The site on PqqA binding protein poses a mixed chemical problem: a binder has to fit a largely helical surface where nonpolar side chains lie among charged ones, next to a short stretch of strand. Covering such a surface hides greasy groups from water, but it also takes water away from polar groups.

Target sequence: MDPAAIPALPRGVRLHHDRVRGGWVLLAPERAVTLDPIAHAILSEVDGTRSLAEITGILAARYAAPPEQIAADAAGFLQALHARRFLDLSP

Starting nanobody (VHH): QLQLVESGGGLVQAGGSLRLSCTASGFSYAMGWFRQGPGKEREFVASIFVVGDITYYADSVKGRFTISRDNAKNTLYLQMNSLKSEDTAVYYCAARTRARVDFSLSESWYDYWGKGTRVTVSS

Computed backbone of the complex, before any changes:
């Protein structure tokens, strides 16, 4: 995955706090996925302007995680969302 | 490979308390406790995430058990109070080292497991 790629939520896709069940979901027209706290943390840094490299740097510093591990995990997670059409990537 | 080593199990009287520990050899995004009682399937007990110390508990242990984590030591704790005979089980530490969607409290969500520590609650 290109570290310079810029992820963004497509129109109609948003983070939603499910107050009834507790926790976060990624909502799209006619579907949703339940987010664990780590997935929610990654998506909270997706703003349509930050590159994958910038998102990775923020997360690595915040969680004192091994940088190569969190970069690979964030890239794989965001690629999986892109493949399922929950996420846009530009160039 | 991440290695998990539990300790702190033993024999305790009903109404008593016990503290379990699990030391991990490295980083994980989440850790949890599962247990398997005699003749039963392994069941979820509690989990904690590195993010904000967010915790989840099985209904059967809420208010009695407290999960905590020392991230600097990669160590997971389970404080078990007001123990009941139904709490008798082998307790397993589990860890998740990858982020993904489709979050679940099930054991299939966890990547690495310890060998377990036995807790016996006598009446």
């Amino acid at each position: 995955m290109d570290p310079a790629a810029i992820p963004a939520l497509p129109r109609g896709v948003r983070l939603h706090h499910d107050r009834v069940r507790g926790g976060w979901v990624l909502l799209a027209p006619e579907r949703a996925v339940t987010l664990d706290p780590i997935a929610h943390a990654i998506l909270s840094e997706v703003d349509g302007t930050r590159s994958l490299a910038e998102i990775t740097g923020i997360l690595a510093a915040r969680y004192a995680a091994p940088p190569e591990q969190i970069a690979a995990d964030a890239a794989g997670f965001l690629q999986a969302l892109h493949a399922r059409r929950f996420l846009d990537l530009s160039p | 490979q991440l290695q998990l080593v539990e300790s702190g199990g033993g024999l305790v009287q009903a109404g008593g308390s016990l503290r379990l520990s699990c030391t991990a050899s490295g980083f994980s995004y989440a850790m949890g406790w599962f247990r398997q009682g005699p003749g039963k399937e392994r069941e979820f007990v509690a989990s904690i995430f590195v993010v904000g110390d967010i915790t989840y508990y099985a209904d059967s242990v809420k208010g009695r058990f407290t999960i905590s984590r020392d991230n600097a030591k990669n160590t997971l704790y389970l404080q078990m109070n007001s123990l009941k005979s139904e709490d008798t089980a082998v307790y397993y530490c589990a860890a998740r080292t990858r982020a993904r969607v489709d979050f679940s409290l099930s054991e299939s969500w966890y990547d690495y497991w310890g060998k377990g520590t036995r807790v016996t609650v006598s009446s």

Residues are numbered sequentially along each chain, not by an antibody scheme. All structures and outcomes here are computed predictions, with no binding measured. Each design mutates the best nanobody so far, called the working design, and is compared with it.

## Design 1

Would you expect F49→A with F103→P to destabilise the complex?

Result: Yes, the complex is likely destabilised. In the starting binder, F49 rests on target D36, P37 and I38, while F103 also meets target D36. The mutant cannot be placed reliably, so its contacts are unknown. Losing either aromatic ring could matter, as could the constraint proline puts on the backbone.

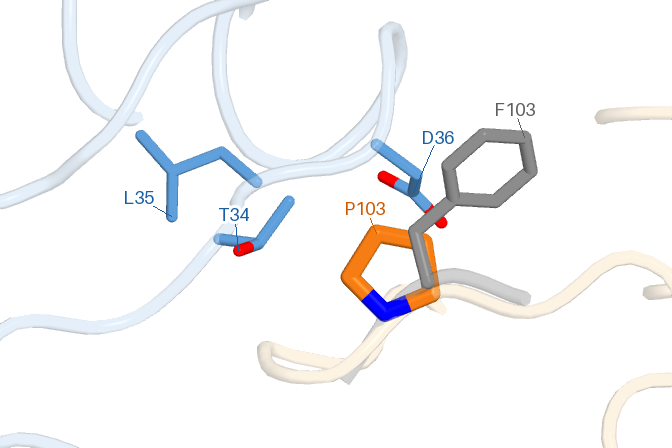
F103→P is shown near target T34, L35 and D36, with the old side chain gray, the new one orange and target residues blue. Here and below, any dashes link polar atoms that lie close in one sampled model; the text goes by what most predictions agree on, which may be fewer bonds.

## Design 2

What would you expect A99→V with R100→M to do to binding strength?

Result: Probably increase it, and both mutations are carried forward. Binder A99 reaches only target I38, whereas valine also meets A39, I42 and F77. Binder residue 100 just grazes the target before and after, and binder F103 gains contact with target L35. Better filling of a nonpolar patch by valine is plausible, though neither mutation is tested alone.

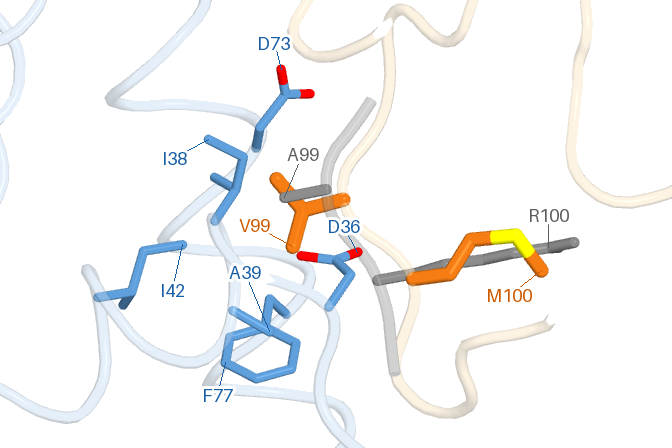
A99→V and R100→M are shown with target D36, I38, A39, I42, D73 and F77.

## Design 3

Is binding impaired by Y29→E with T97→K?

Result: Yes, it is predicted to be severely impaired. Binder Y29 lies against target I38, I70 and D73 and hydrogen-bonds to D73, while binder T97 has a backbone hydrogen bond with target Q69. No dependable pose emerges for the mutant. Replacing a ring with a negative charge beside an aspartate may be costly, but the lysine could also contribute.

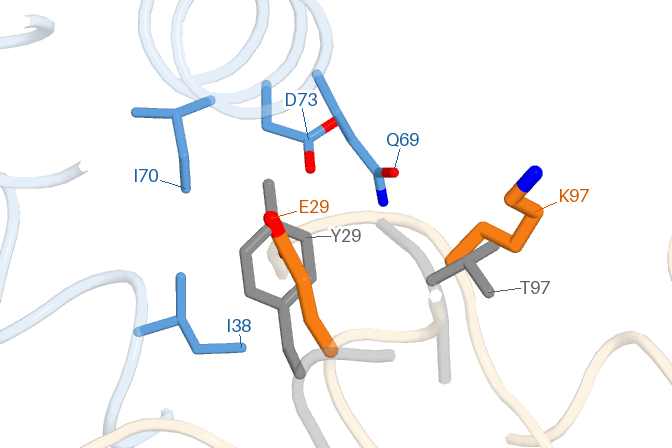
Y29→E and T97→K are shown with target I38, Q69, I70 and D73.

## Design 4

Do V99→K and V101→I make this nanobody a weaker binder?

Result: Yes, it is modelled as weaker. Binder K99 keeps target I38 and A39 but trades I42 and F77 for D73. Binder V101 touches target V33, F77 and L81, whereas isoleucine retains only F77. Binder D102 also loses its salt bridge to target R84, and binder F103 no longer packs against target T34 and L35. Added charge or bulk may unseat the loop.

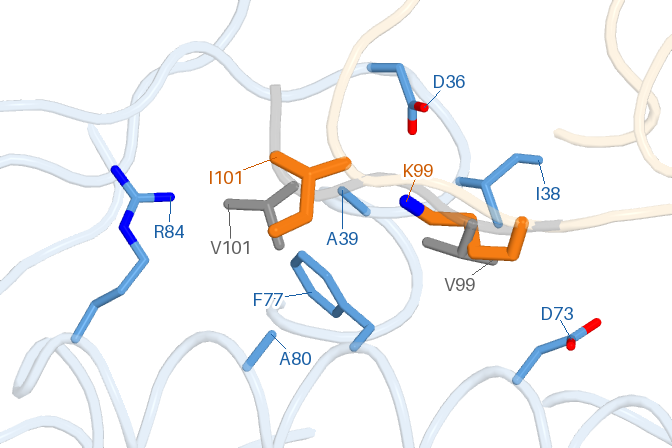
V99→K and V101→I are shown with target residues including I38, A39, D73, F77 and R84.

## Design 5

Would you expect F49→R with Y56→F to destabilise the complex?

Result: Yes, it is likely much less stable. Binder F49 covers target D36 and P37, while binder Y56 only brushes that proline. The mutant's placement is too uncertain to give contacts. Although arginine could in principle pair with the aspartate, this result and Design 1 suggest a preference for phenylalanine at binder position 49; neither isolates it.

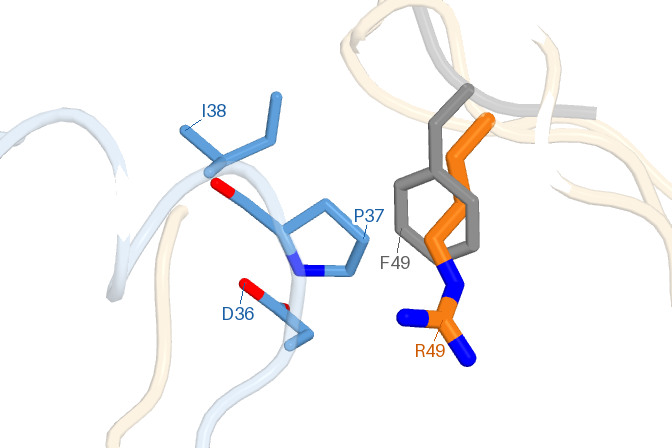
F49→R is shown with target D36, P37 and I38.

## Design 6

What, if anything, should F103→Y do to binding strength?

Result: Probably nothing, and the working design keeps F103. Phenylalanine lies along target T34, L35 and D36, with a hydrogen bond between its backbone and that of T34. Tyrosine retains only the D36 contact. Meanwhile binder F49 gains target I38 and binder V51 gains target A41, which may offset the loss.

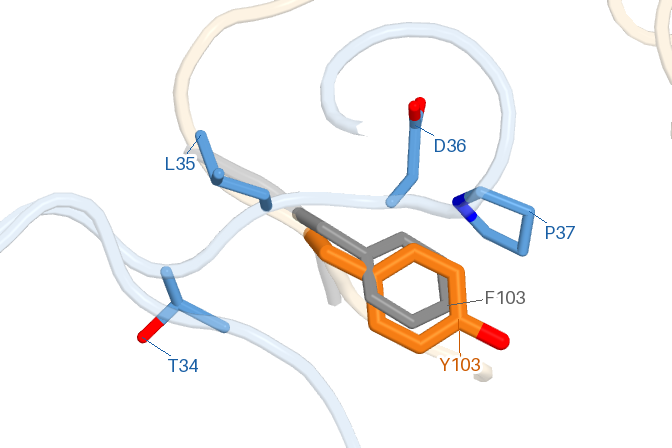
F103→Y is shown with target T34, L35, D36 and P37.

## Design 7

Is binding impaired by V51→I with V99→I?

Result: No, it is predicted to be preserved, though neither mutation is kept. Binder residue 51 holds target I38 and Y63 but loses P37, and binder residue 99 adds target D73 to its contacts. Binder F49 gains target I38, while binder Y29 loses target I70. The larger side chains seem to redistribute packing without improving it.

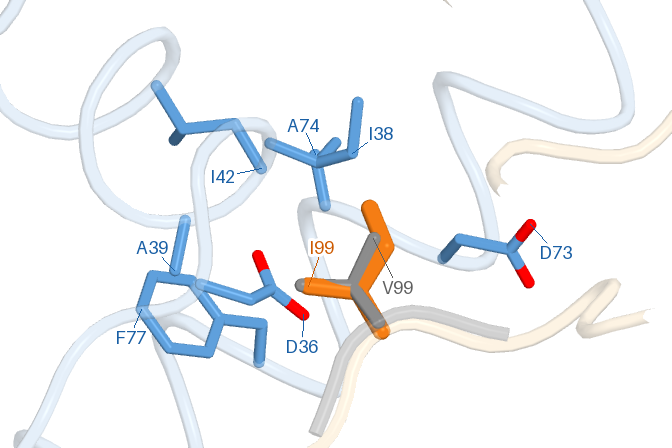
V99→I is shown with target residues including I38, A39, I42, D73 and F77.

## Design 8

Does Y56→L make the nanobody a weaker binder?

Result: No, it is modelled as about equivalent, and Y56 stays. The tyrosine only skims target P37, and leucine makes no consistent contact, while binder V51 picks up target A41. A position so near the rim plausibly has little to lose.

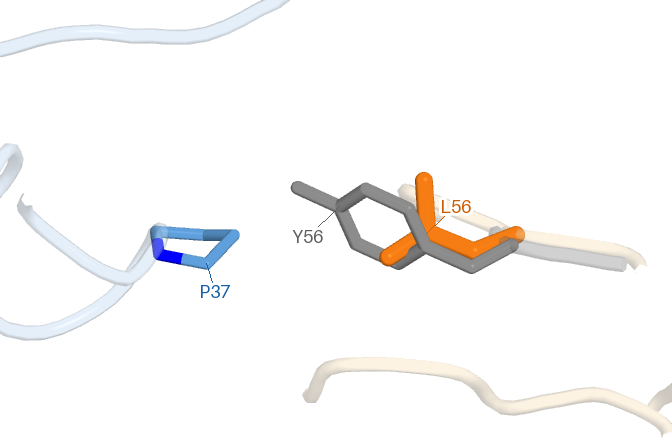
Y56→L is shown with target P37.

## Design 9

Would you expect I54→T with T97→V to destabilise the complex?

Result: No, stability likely stays the same, and neither mutation is adopted. Binder residue 54 rests on target P37 as either isoleucine or threonine. Binder residue 97 loses its backbone hydrogen bond with target Q69 and only grazes Q69 and D73, suggesting that this bond contributes little.

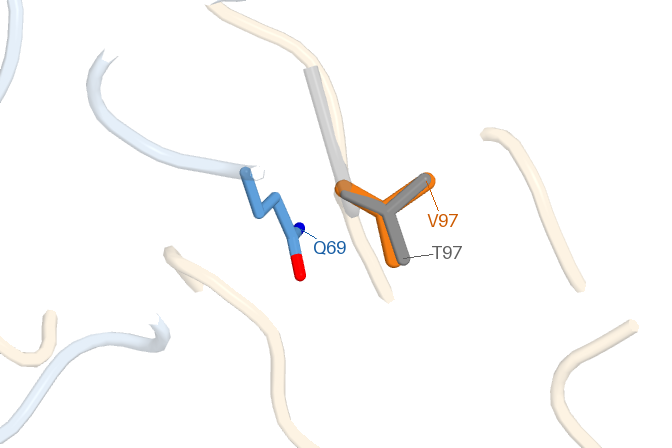
T97→V is shown with target Q69.

## Design 10

What would you expect Y29→F with D102→E to do to binding strength?

Result: Probably weaken it. Without the hydroxyl, binder residue 29 still meets target I38 and D73 but loses the hydrogen bond to D73 and the contact with I70. Binder E102 keeps aspartate's salt bridge to target R84. The missing hydroxyl is a plausible cause, but the longer acid could also be responsible.

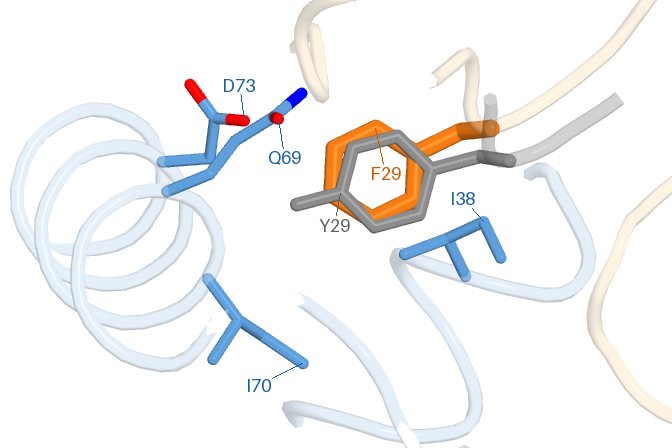
Y29→F is shown with target I38, Q69, I70 and D73.

## Design 11

Is binding impaired by D102→G?

Result: Not at all; predicted binding is greatly enhanced, and G102 joins the working design. Glycine gives up the salt bridge to target R84 and only brushes target V33 through D36. Elsewhere, binder R96 forms a salt bridge with target D36. Binder T97 loses its hydrogen bond with target Q69, and binder V99 and W109 lose packing against target A39 and D36, respectively.

The contacts alone hardly explain so large a gain. Glycine may let the loop adopt a more comfortable shape, or spare it the cost of stripping water from a carboxylate.

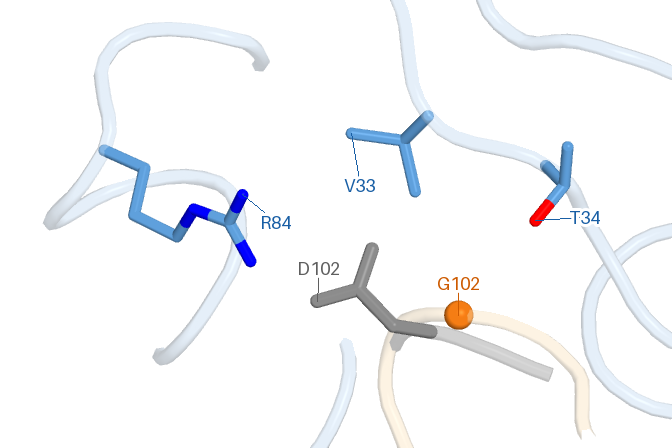
D102→G is shown with target V33, T34 and R84.

## Design 12

Do M100→Y and W109→Q make the nanobody a weaker binder?

Result: No, it is in fact predicted to be stronger, and both mutations are kept. Binder Y100, like methionine, only skims target A39 and F77, now also D36. Binder W109 grazes target D36, whereas glutamine has no lasting contact. The benefit may be indirect: binder V99 regains target A39, and binder F103 gains a backbone-to-backbone hydrogen bond with target T34. Neither mutation can be credited alone.

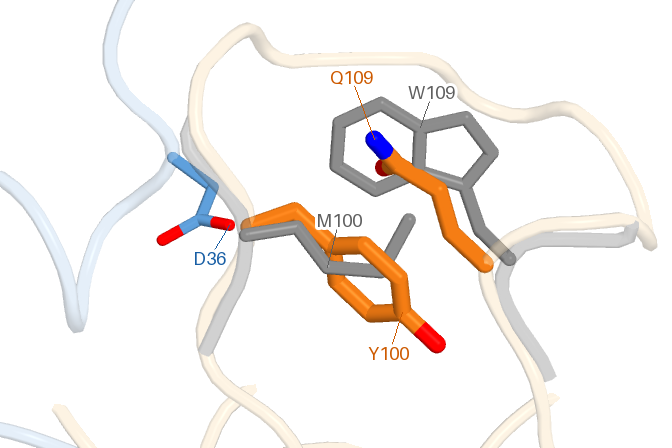
M100→Y and W109→Q are shown with target D36.

## Design 13

Would you expect G102→D to destabilise the complex now?

Result: Yes, it is likely destabilised. Where glycine lightly touches target V33 and T34, aspartate restores the salt bridge to target R84, but binder F103 loses a backbone hydrogen bond to target T34. Together with Design 11, this suggests that the loop's fit matters more than this charge pair.

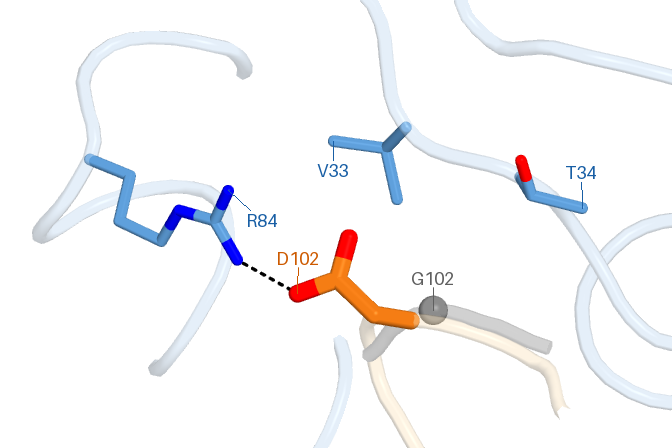
G102→D is shown with target V33, T34 and R84.

## Design 14

What, if anything, should V99→I with F103→Y do to binding strength?

Result: Probably weaken it. Binder I99 keeps valine's contacts and adds target D73. Binder Y103 still lies along target T34, L35 and D36 and keeps the backbone-to-backbone bond, but loses a further hydrogen bond to T34. Both mutations appear in earlier neutral designs, so their combined bulk, or the changes since made to the loop, may account for the difference.

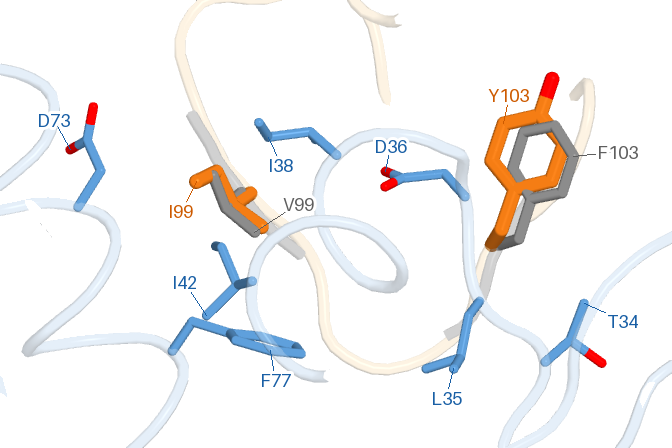
V99→I and F103→Y are shown with target T34, L35, D36, I38, I42, D73 and F77.

## Design 15

Is binding impaired by F27→E?

Result: Yes, predicted binding is badly impaired. Binder F27 sits against target A65 and P66, whereas glutamate finds no stable contact. The nanobody shifts on the target, and binder V51 loses target A41. The ring probably anchors this edge of the interface, where alanine and proline side chains offer a carboxylate nothing to replace its water.

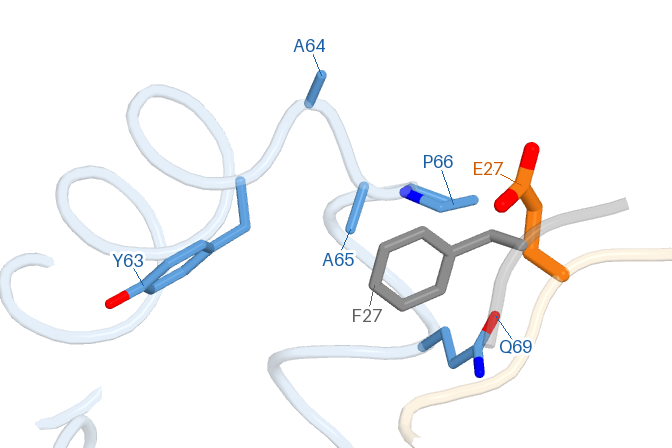
F27→E is shown with target Y63, A64, A65, P66 and Q69.

## Design 16

Does I54→T alone make the nanobody a weaker binder?

Result: No, predicted binding is about equivalent, and I54 stays. Either side chain rests against target P37, and binder R96 adds packing with target D36. As in Design 9, a smaller, more polar residue seems sufficient for this contact.

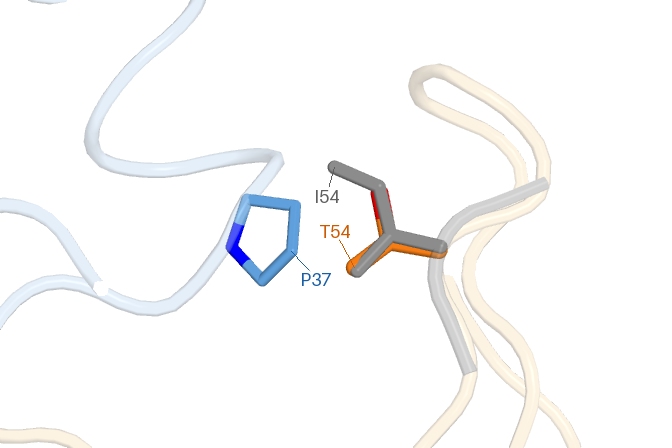
I54→T is shown with target P37.

## Design 17

Would you expect V51→Y with Y56→M to destabilise the complex?

Result: Yes, it is likely destabilised by a wide margin. Binder V51 nestles among target P37, I38, A41 and Y63; tyrosine keeps A41 and Y63 and reaches R62 but leaves P37 and I38. Binder Y56 packs against target P37 in the working design, while methionine merely brushes it. Binder F49 gains target I38, but binder F103 loses a hydrogen bond to target T34. Since binder position 56 tolerates leucine earlier, an oversized residue 51 is the likelier cause, though it is not isolated.

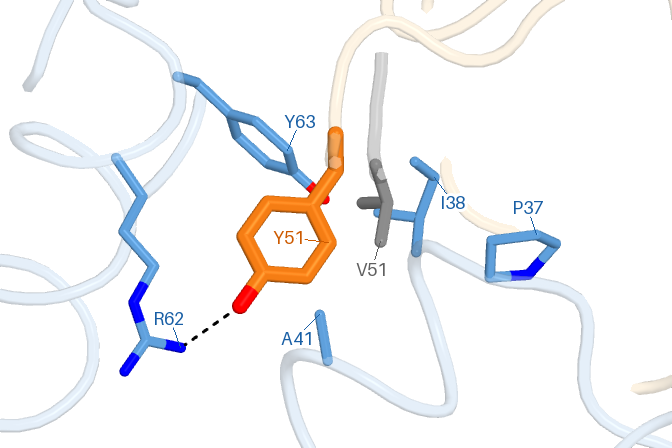
V51→Y is shown with target P37, I38, A41, R62 and Y63.

## Design 18

What would you expect T97→V with G102→D to do to binding strength?

Result: Probably weaken it. Binder residue 97 only skims target Q69 and D73 in either form. Binder D102 again bridges to target R84, where glycine only grazes V33 and T34, but binder V101 loses target L81 and binder F103 loses a hydrogen bond to target T34. Design 13 suggests that the aspartate is enough to explain the decline.

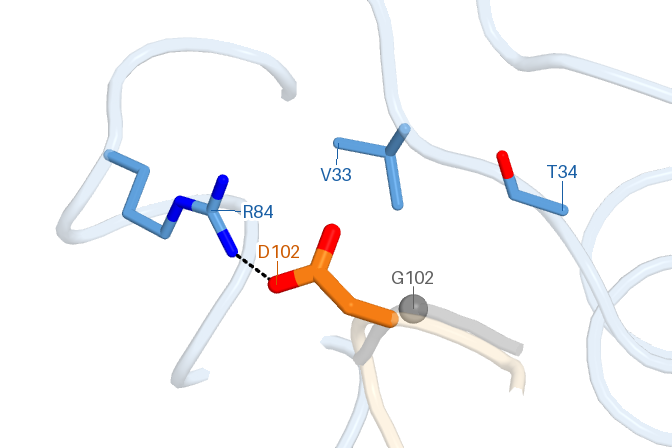
G102→D is shown beside target V33, T34 and R84.

## What the target asks of a binder

The best design overall is Design 12, which carries A99→V, R100→Y, D102→G and W109→Q relative to the start. It is predicted to bind far better than the starting nanobody, and its interface is modelled with confidence.

Final sequence: QLQLVESGGGLVQAGGSLRLSCTASGFSYAMGWFRQGPGKEREFVASIFVVGDITYYADSVKGRFTISRDNAKNTLYLQMNSLKSEDTAVYYCAARTRVYVGFSLSESQYDYWGKGTRVTVSS

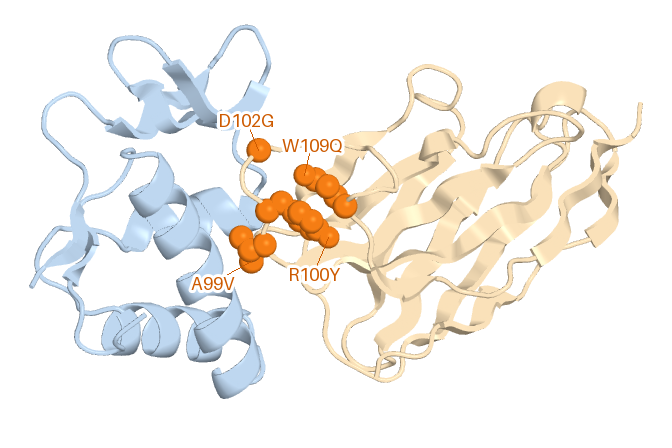
The whole final complex shows the target in pale blue and the binder in pale orange, with side chains that differ from the start as orange spheres.

The predictions favor compact nonpolar side chains against the target's helices: binder V99 on target I38, A39, I42 and F77, binder V51 on target P37, I38, A41 and Y63, and binder V101 between target V33, F77, L81 and R84. Around these they favor aromatic rings, with binder F27 on target A65 and P66, binder F49 on target D36 and P37, and binder Y29 offering its hydroxyl to target D73.

Beside the target's strand they favor glycine at binder position 102, with binder F103 hydrogen-bonded to the backbone of target T34 and binder R96 paired with target D36. Binder positions 54, 56 and 97 appear more forgiving.

The clearest things to avoid are an acid in place of binder F27 and aspartate at binder position 102, despite its salt bridge. On the less certain evidence of paired mutations, the predictions also disfavor charge at binder positions 29, 49 and 99, a large ring at 51, and enlarging 99 and 103 together.